The binder, a nanobody, covered a largely helical surface of a FaeA/PapI family transcriptional regulator from Enterobacter. That surface included an acidic patch near the N-terminus, a run of small nonpolar side chains along a helix, and a loop bearing an aspartate and a tryptophan. All structures and effects described here came from computational prediction, and none was checked at the bench.

Target sequence: MKNDEEQALLVVLQSLASQTLRDSWVSTREVADAMDWSIYQARRHLLTLRSAGLILSRQKGKGRHNALEWRVVA

Starting nanobody: QVQLQESGGGLVQPGGSLRLSCAASGDLSNIYSVGWYRQAPGHQRELVAVKLSSGYTAYTESVKGRFTISRDNARKMVYLQMNSLKPEDTAVYYCNARKRLGPSGGRDTVNYWGQGTQVTVSS

Residues were numbered sequentially along each chain, not by an antibody scheme. Every mutation was in the nanobody, and each mutant was built on and compared with the baseline, the best design up to that point.

The first mutant combined p.Thr57Ala and p.Tyr59Asp in CDR2, and was predicted to weaken binding. Thr57 had only grazed the target's Ser15, and Tyr59 its Val11. The mutant could not be placed reliably on the target, so there were no new contacts to interpret, and neither mutation could be blamed individually.

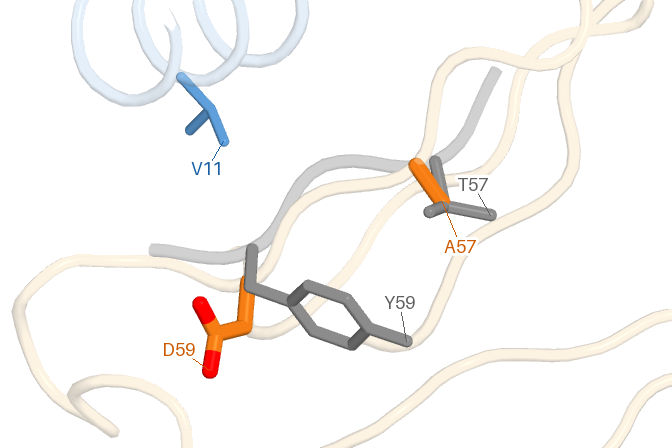
p.Thr57Ala and p.Tyr59Asp near target Val11, with old side chains in gray, new ones in orange and target residues in blue. Throughout, dashed lines are the polar contacts of just the one model drawn; a bond that most other predictions lack is treated as absent in the text.

Pairing p.Tyr32Phe in CDR1 with p.Gly106Tyr in CDR3 was predicted to be deleterious. Tyr32 had rested against the target's Trp37, while Gly106 had barely reached its Gln41. The modelled complex became uncertain, leaving it open whether the lost hydroxyl, the added ring or both were responsible.

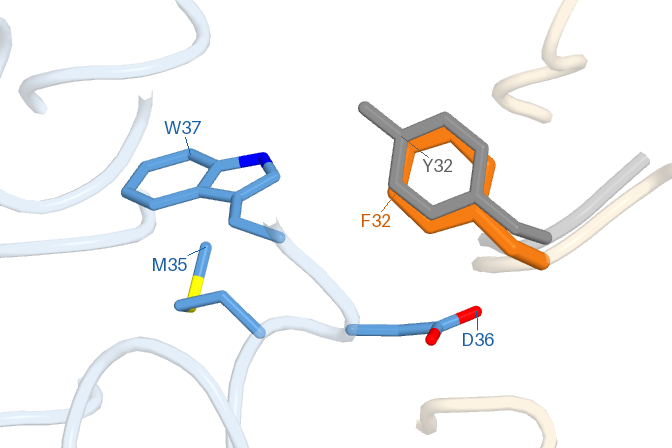
p.Tyr32Phe with target Met35, Asp36 and Trp37.

In CDR3, p.Ser104Gly was predicted to be neutral. Neither serine nor glycine made a lasting contact with the target. A hydrogen bond from the binder's Tyr56 to the backbone of target Leu16 disappeared at no evident cost, and the starting design remained the baseline.

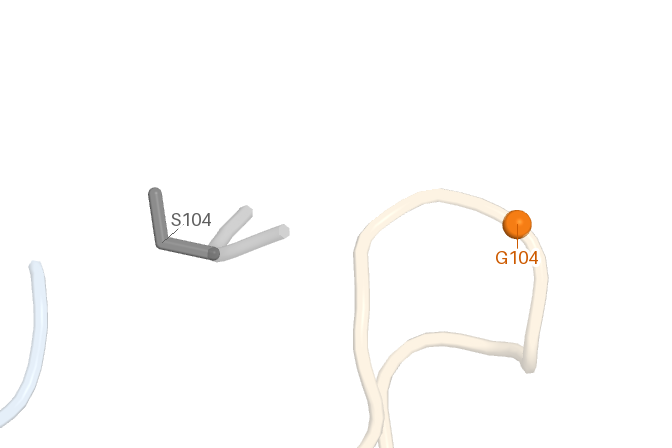
p.Ser104Gly, with the old binder overlaid on the new pose and no target residue near enough to draw.

With p.Val50Met in CDR2, predicted binding was weaker. Valine had made only glancing contact with the target's Val12. The longer methionine may have crowded the helix, but the mutant gave no dependable pose in which to check this.

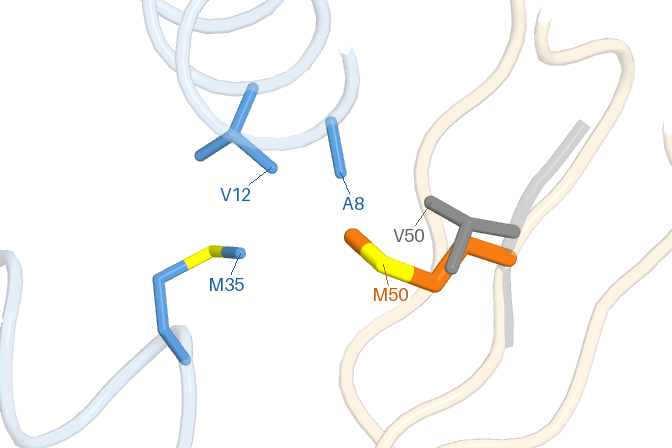
p.Val50Met alongside target Ala8, Val12 and Met35.

The CDR2 mutation p.Tyr56Ile was predicted to diminish binding. Tyrosine had lain across the target's Val12, Ser15 and Leu16, hydrogen bonding to Ser15 and the Leu16 backbone. Isoleucine, which branches close to the main chain, may have fitted this surface poorly, although its position could not be modelled with confidence.

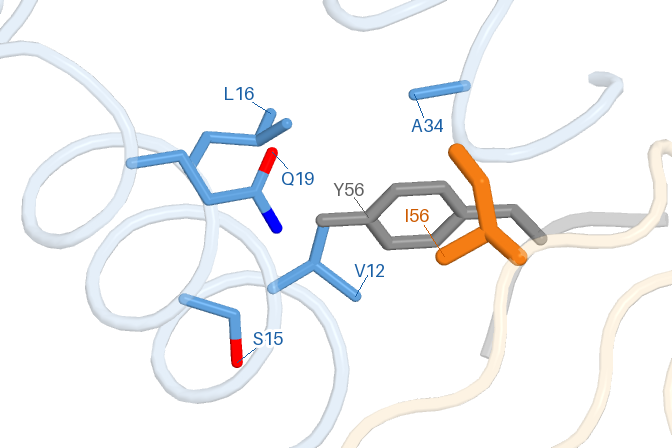
p.Tyr56Ile among target Val12, Ser15, Leu16, Gln19 and Ala34.

The mutant carrying p.Tyr32Leu was expected to be a weaker binder. The tyrosine ring that had leaned on target Trp37 was gone, and no trustworthy arrangement emerged for leucine. A nonpolar side chain alone was apparently not enough here.

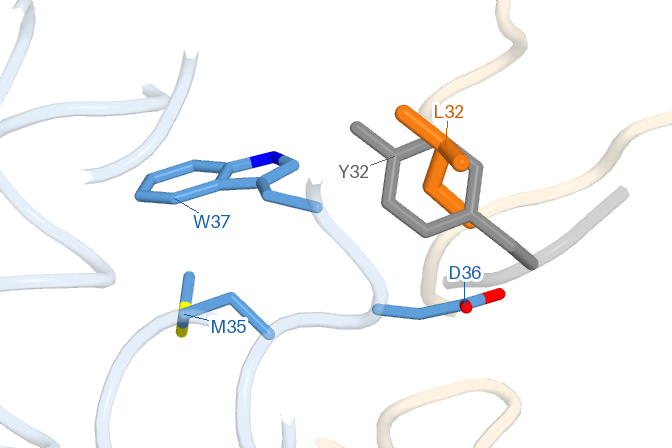
p.Tyr32Leu next to target Met35, Asp36 and Trp37.

At the same position, p.Tyr32Asn was predicted to strengthen binding greatly. Asparagine gave up the contact with target Trp37, instead sitting against Asp36 and hydrogen bonding to its backbone. A small amide probably suited the loop's exposed main chain better than a ring or leucine did. The gain came even though the binder's Ser53, Ser54 and Tyr56 lost hydrogen bonds to target Asp36, Ala34 and Leu16, respectively. This mutant became the baseline.

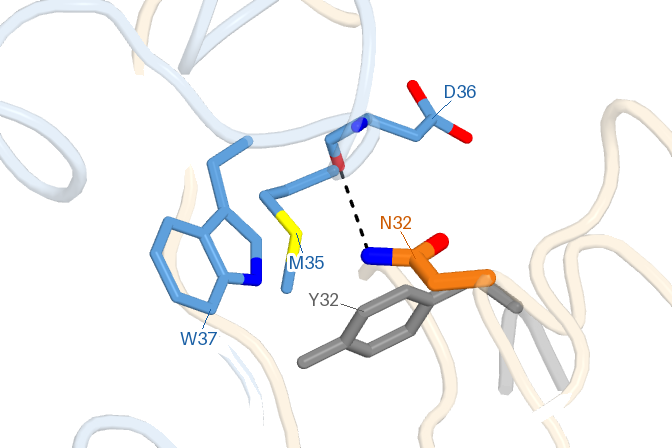
p.Tyr32Asn beside target Met35, Asp36 and Trp37.

On that background, p.Tyr56Leu left predicted binding about the same. Tyrosine had been hydrogen bonding to the target's Ser15 and Gln19 and touching Leu16, whereas leucine settled against Val12. Nonpolar contact seemed able to replace those bonds if the shape was suitable, though isoleucine had been tried on a different baseline. Tyr56 was retained.

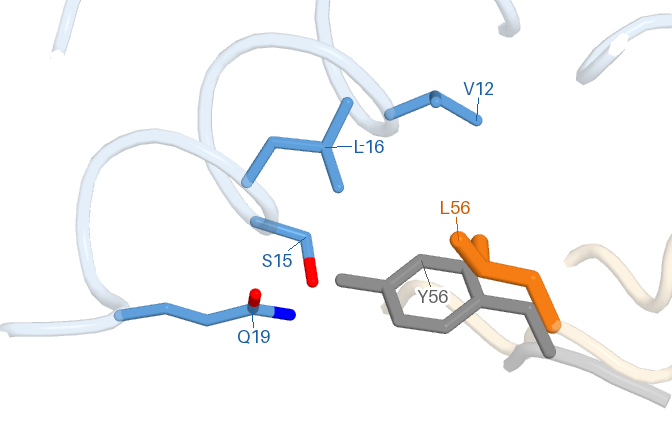
p.Tyr56Leu with target Val12, Ser15, Leu16 and Gln19.

Also in CDR2, p.Leu52Phe was predicted to be beneficial. Leucine had reached only the target's Met35, but phenylalanine touched Val12 and Ala34 too, probably filling this nonpolar patch more completely. The binder's Ser53 and Ser54 regained their hydrogen bonds, and Tyr56 came against target Ala34. In exchange, Asn32 no longer packed against target Asp36, Ala58 left target Val11, and Arg98 lost its salt bridge to target Glu5. Phe52 joined Asn32 in the baseline.

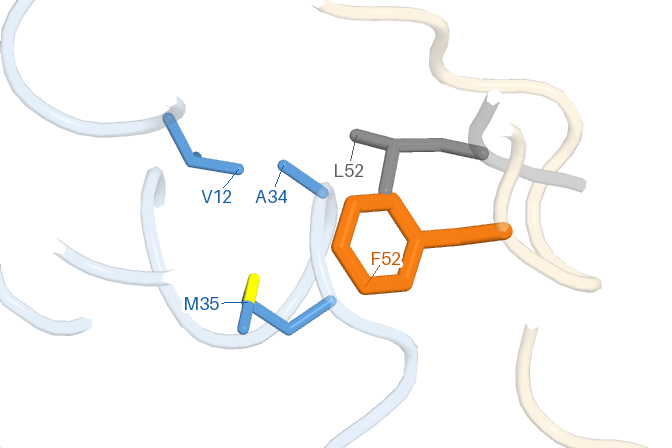
p.Leu52Phe with target Val12, Ala34 and Met35.

Predicted binding was much weaker after p.Ser33Lys in CDR1. Serine had made no persistent contact, while lysine formed a salt bridge with the target's Glu5. The binder's Asn32 gained contacts with target Asp36 and Tyr56 shifted its packing from target Ser15 to Val12, but Ser53 and Ser54 lost their hydrogen bonds. The long side chain may have displaced the neighbouring loops. However, the same serine bonds had been lost with p.Tyr32Asn, so the contacts did not fully explain the drop.

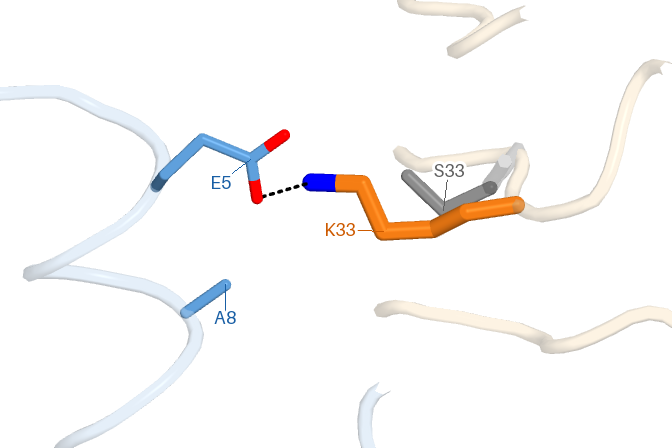
p.Ser33Lys near target Glu5 and Ala8.

The mutation p.Tyr56Trp was predicted to be strongly deleterious. Tryptophan touched the target's Val12 and Leu16, but lacked tyrosine's hydrogen bonds to Ser15 and Gln19 and its packing against Ser15 and Ala34. New contacts elsewhere, from Asn32 to target Asp36 and from Arg98 and Asn111 to target Glu5, did not compensate. Since leucine had done without those hydrogen bonds, the bulk of the indole was the likelier problem.

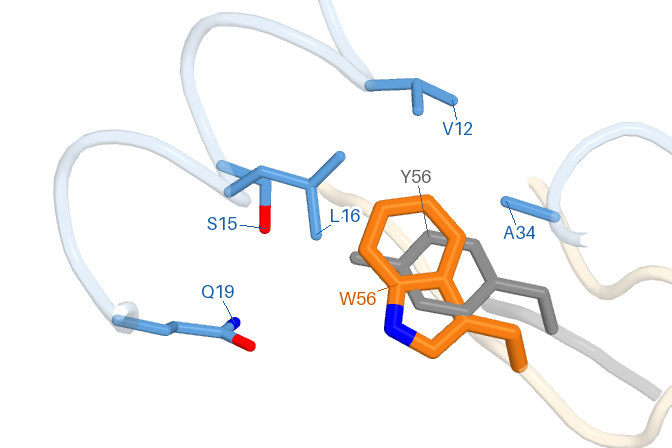
p.Tyr56Trp among target Val12, Ser15, Leu16, Gln19 and Ala34.

In CDR3, p.Arg98His was predicted to have little effect on binding. Histidine lay against the target's Glu5, as arginine had. At target Asp4, the binder gained a hydrogen bond from Asn111 and lost the salt bridge from Arg45. A full positive charge seemed unnecessary at position 98, and the baseline kept arginine.

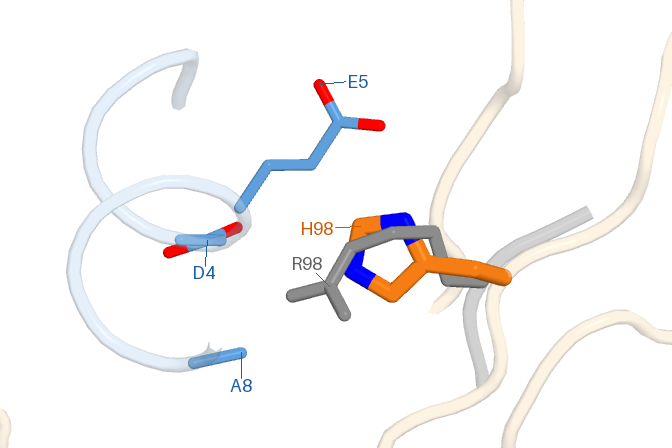
p.Arg98His with target Asp4, Glu5 and Ala8.

The p.Arg98Glu mutant was expected to be a far weaker binder. Arginine had sat against target Glu5, and with glutamate the complex could not be modelled reliably. Repulsion from the target's Asp4 and Glu5 was a plausible cause, consistent with the tolerance of largely uncharged histidine.

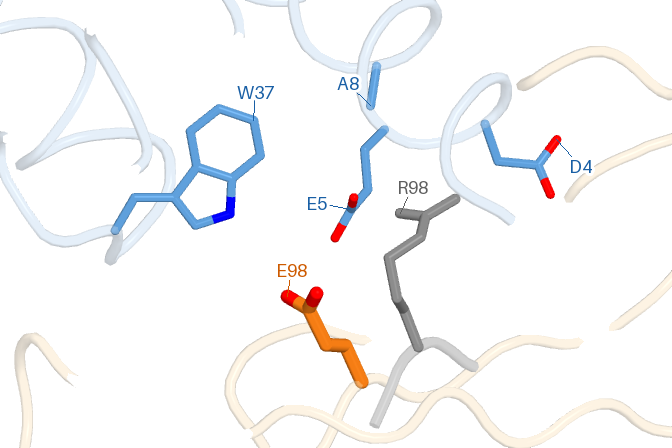
p.Arg98Glu near target Asp4, Glu5, Ala8 and Trp37.

Together, p.Gly105Lys and p.Gly106Asn in CDR3 were predicted to boost binding. The two glycines had offered little beyond a brush between Gly106 and target Gln41. Lys105 formed a salt bridge with the target's Asp36, lay along Trp37 and Ser38, and hydrogen bonded to Ser38 through the backbone. Asn106 hydrogen bonded to target Ser38, rested on Tyr40 and made a backbone hydrogen bond to Gln41. The binder's Ser54 also came against target Asp36, and Asp108 bonded to target Gln41. The pair appeared to extend the interface over a little-used polar surface, although their separate contributions were unknown. Both entered the baseline.

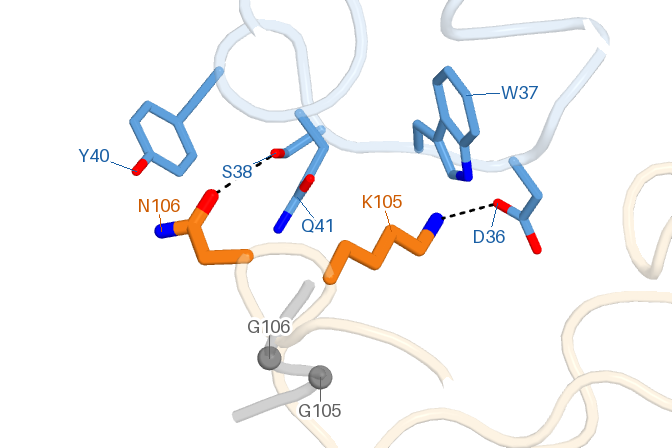
p.Gly105Lys and p.Gly106Asn with target Asp36, Trp37, Ser38, Tyr40 and Gln41.

Another CDR3 mutation, p.Arg100Asp, was predicted to weaken binding sharply. Arginine had held the target's Asp36 through both a salt bridge and a hydrogen bond to its backbone, whereas aspartate kept no stable contact. The binder's Lys105 and Ser54 also lost contacts with Asp36, and Tyr37 no longer packed against target Asp4. Swapping an attraction for a like charge probably unsettled the whole network around Asp36.

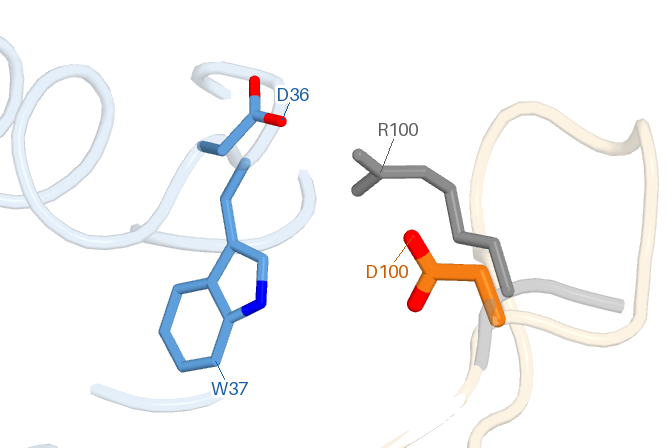
p.Arg100Asp beside target Asp36 and Trp37.

With p.Ser54Ile in CDR2, predicted binding was greatly diminished. Serine had hydrogen bonded to the backbone of target Ala34 and touched Asp36. Isoleucine touched both but had no hydroxyl to offer. The binder's Asn32 also lost its hydrogen bonds to the backbone of target Met35 and Asp36, and Phe52 lost contact with Ala34, suggesting that the branched side chain pushed its neighbours out of place.

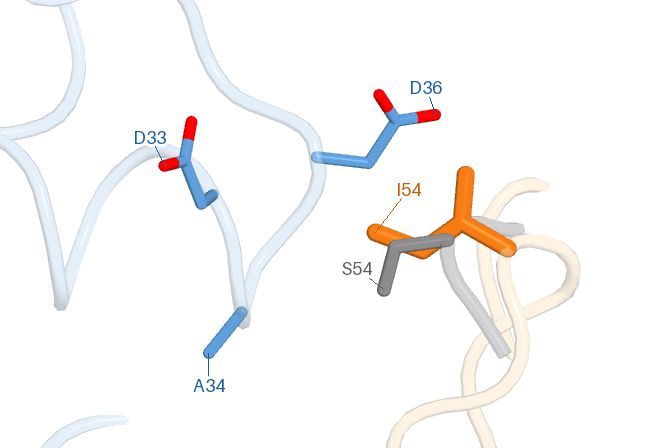
p.Ser54Ile near target Asp33, Ala34 and Asp36.

The CDR3 combination of p.Asn106Asp and p.Arg107Ala was predicted to be neutral. Aspartate reproduced asparagine's contacts with the target's Ser38, Tyr40 and Gln41, and alanine, like arginine, only skimmed Gln41. An acid seemed acceptable opposite these uncharged residues, though opposing effects of the two mutations could not be excluded. Neither was carried forward.

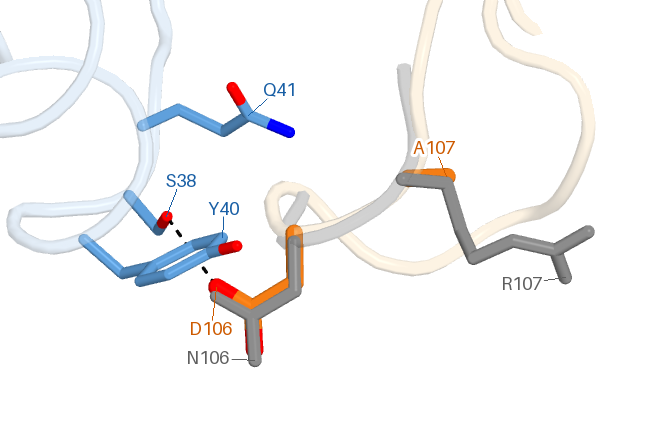
p.Asn106Asp and p.Arg107Ala with target Ser38, Tyr40 and Gln41.

The best design overall carried p.Tyr32Asn, p.Leu52Phe, p.Gly105Lys and p.Gly106Asn. It was expected to be a much stronger binder than the starting nanobody, and its interface was modelled with confidence.

Final nanobody: QVQLQESGGGLVQPGGSLRLSCAASGDLSNINSVGWYRQAPGHQRELVAVKFSSGYTAYTESVKGRFTISRDNARKMVYLQMNSLKPEDTAVYYCNARKRLGPSKNRDTVNYWGQGTQVTVSS

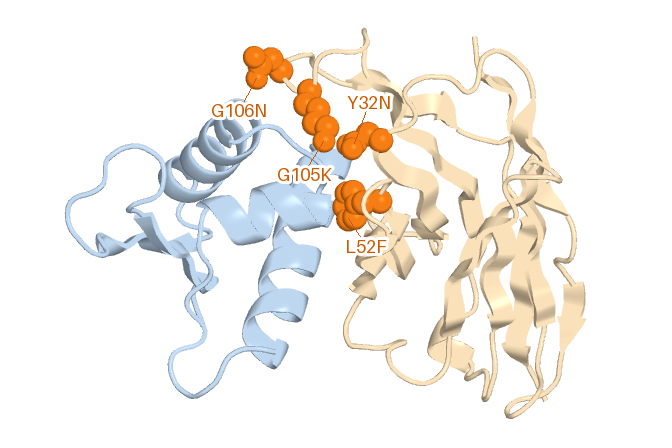
The whole final complex, with the target in pale blue, the binder in pale orange and side chains that differ from the start as orange spheres.

The predictions favored a binder that surrounded the target's Asp36 with basic residues, Arg100 and Lys105, and small hydrogen-bonding ones, Asn32, Ser53 and Ser54. Alongside Lys105, asparagine or aspartate at binder position 106 suited target Ser38, Tyr40 and Gln41. The nonpolar patch of target Val12, Ala34 and Met35 favored phenylalanine at position 52, while position 56 accepted tyrosine or leucine. The binder's framework residues Tyr37, Arg45, Leu47 and Trp113 covered the helix from target Asp4 to Val11, but were never varied.

The predictions disfavored acids at binder positions 98 and 100, opposite the target's own acidic residues. They also argued against leucine at 32, lysine at 33, methionine at 50, isoleucine at 54, and isoleucine or tryptophan at 56. Added bulk or a new salt bridge seemed worthwhile only where the surrounding interface could accommodate it.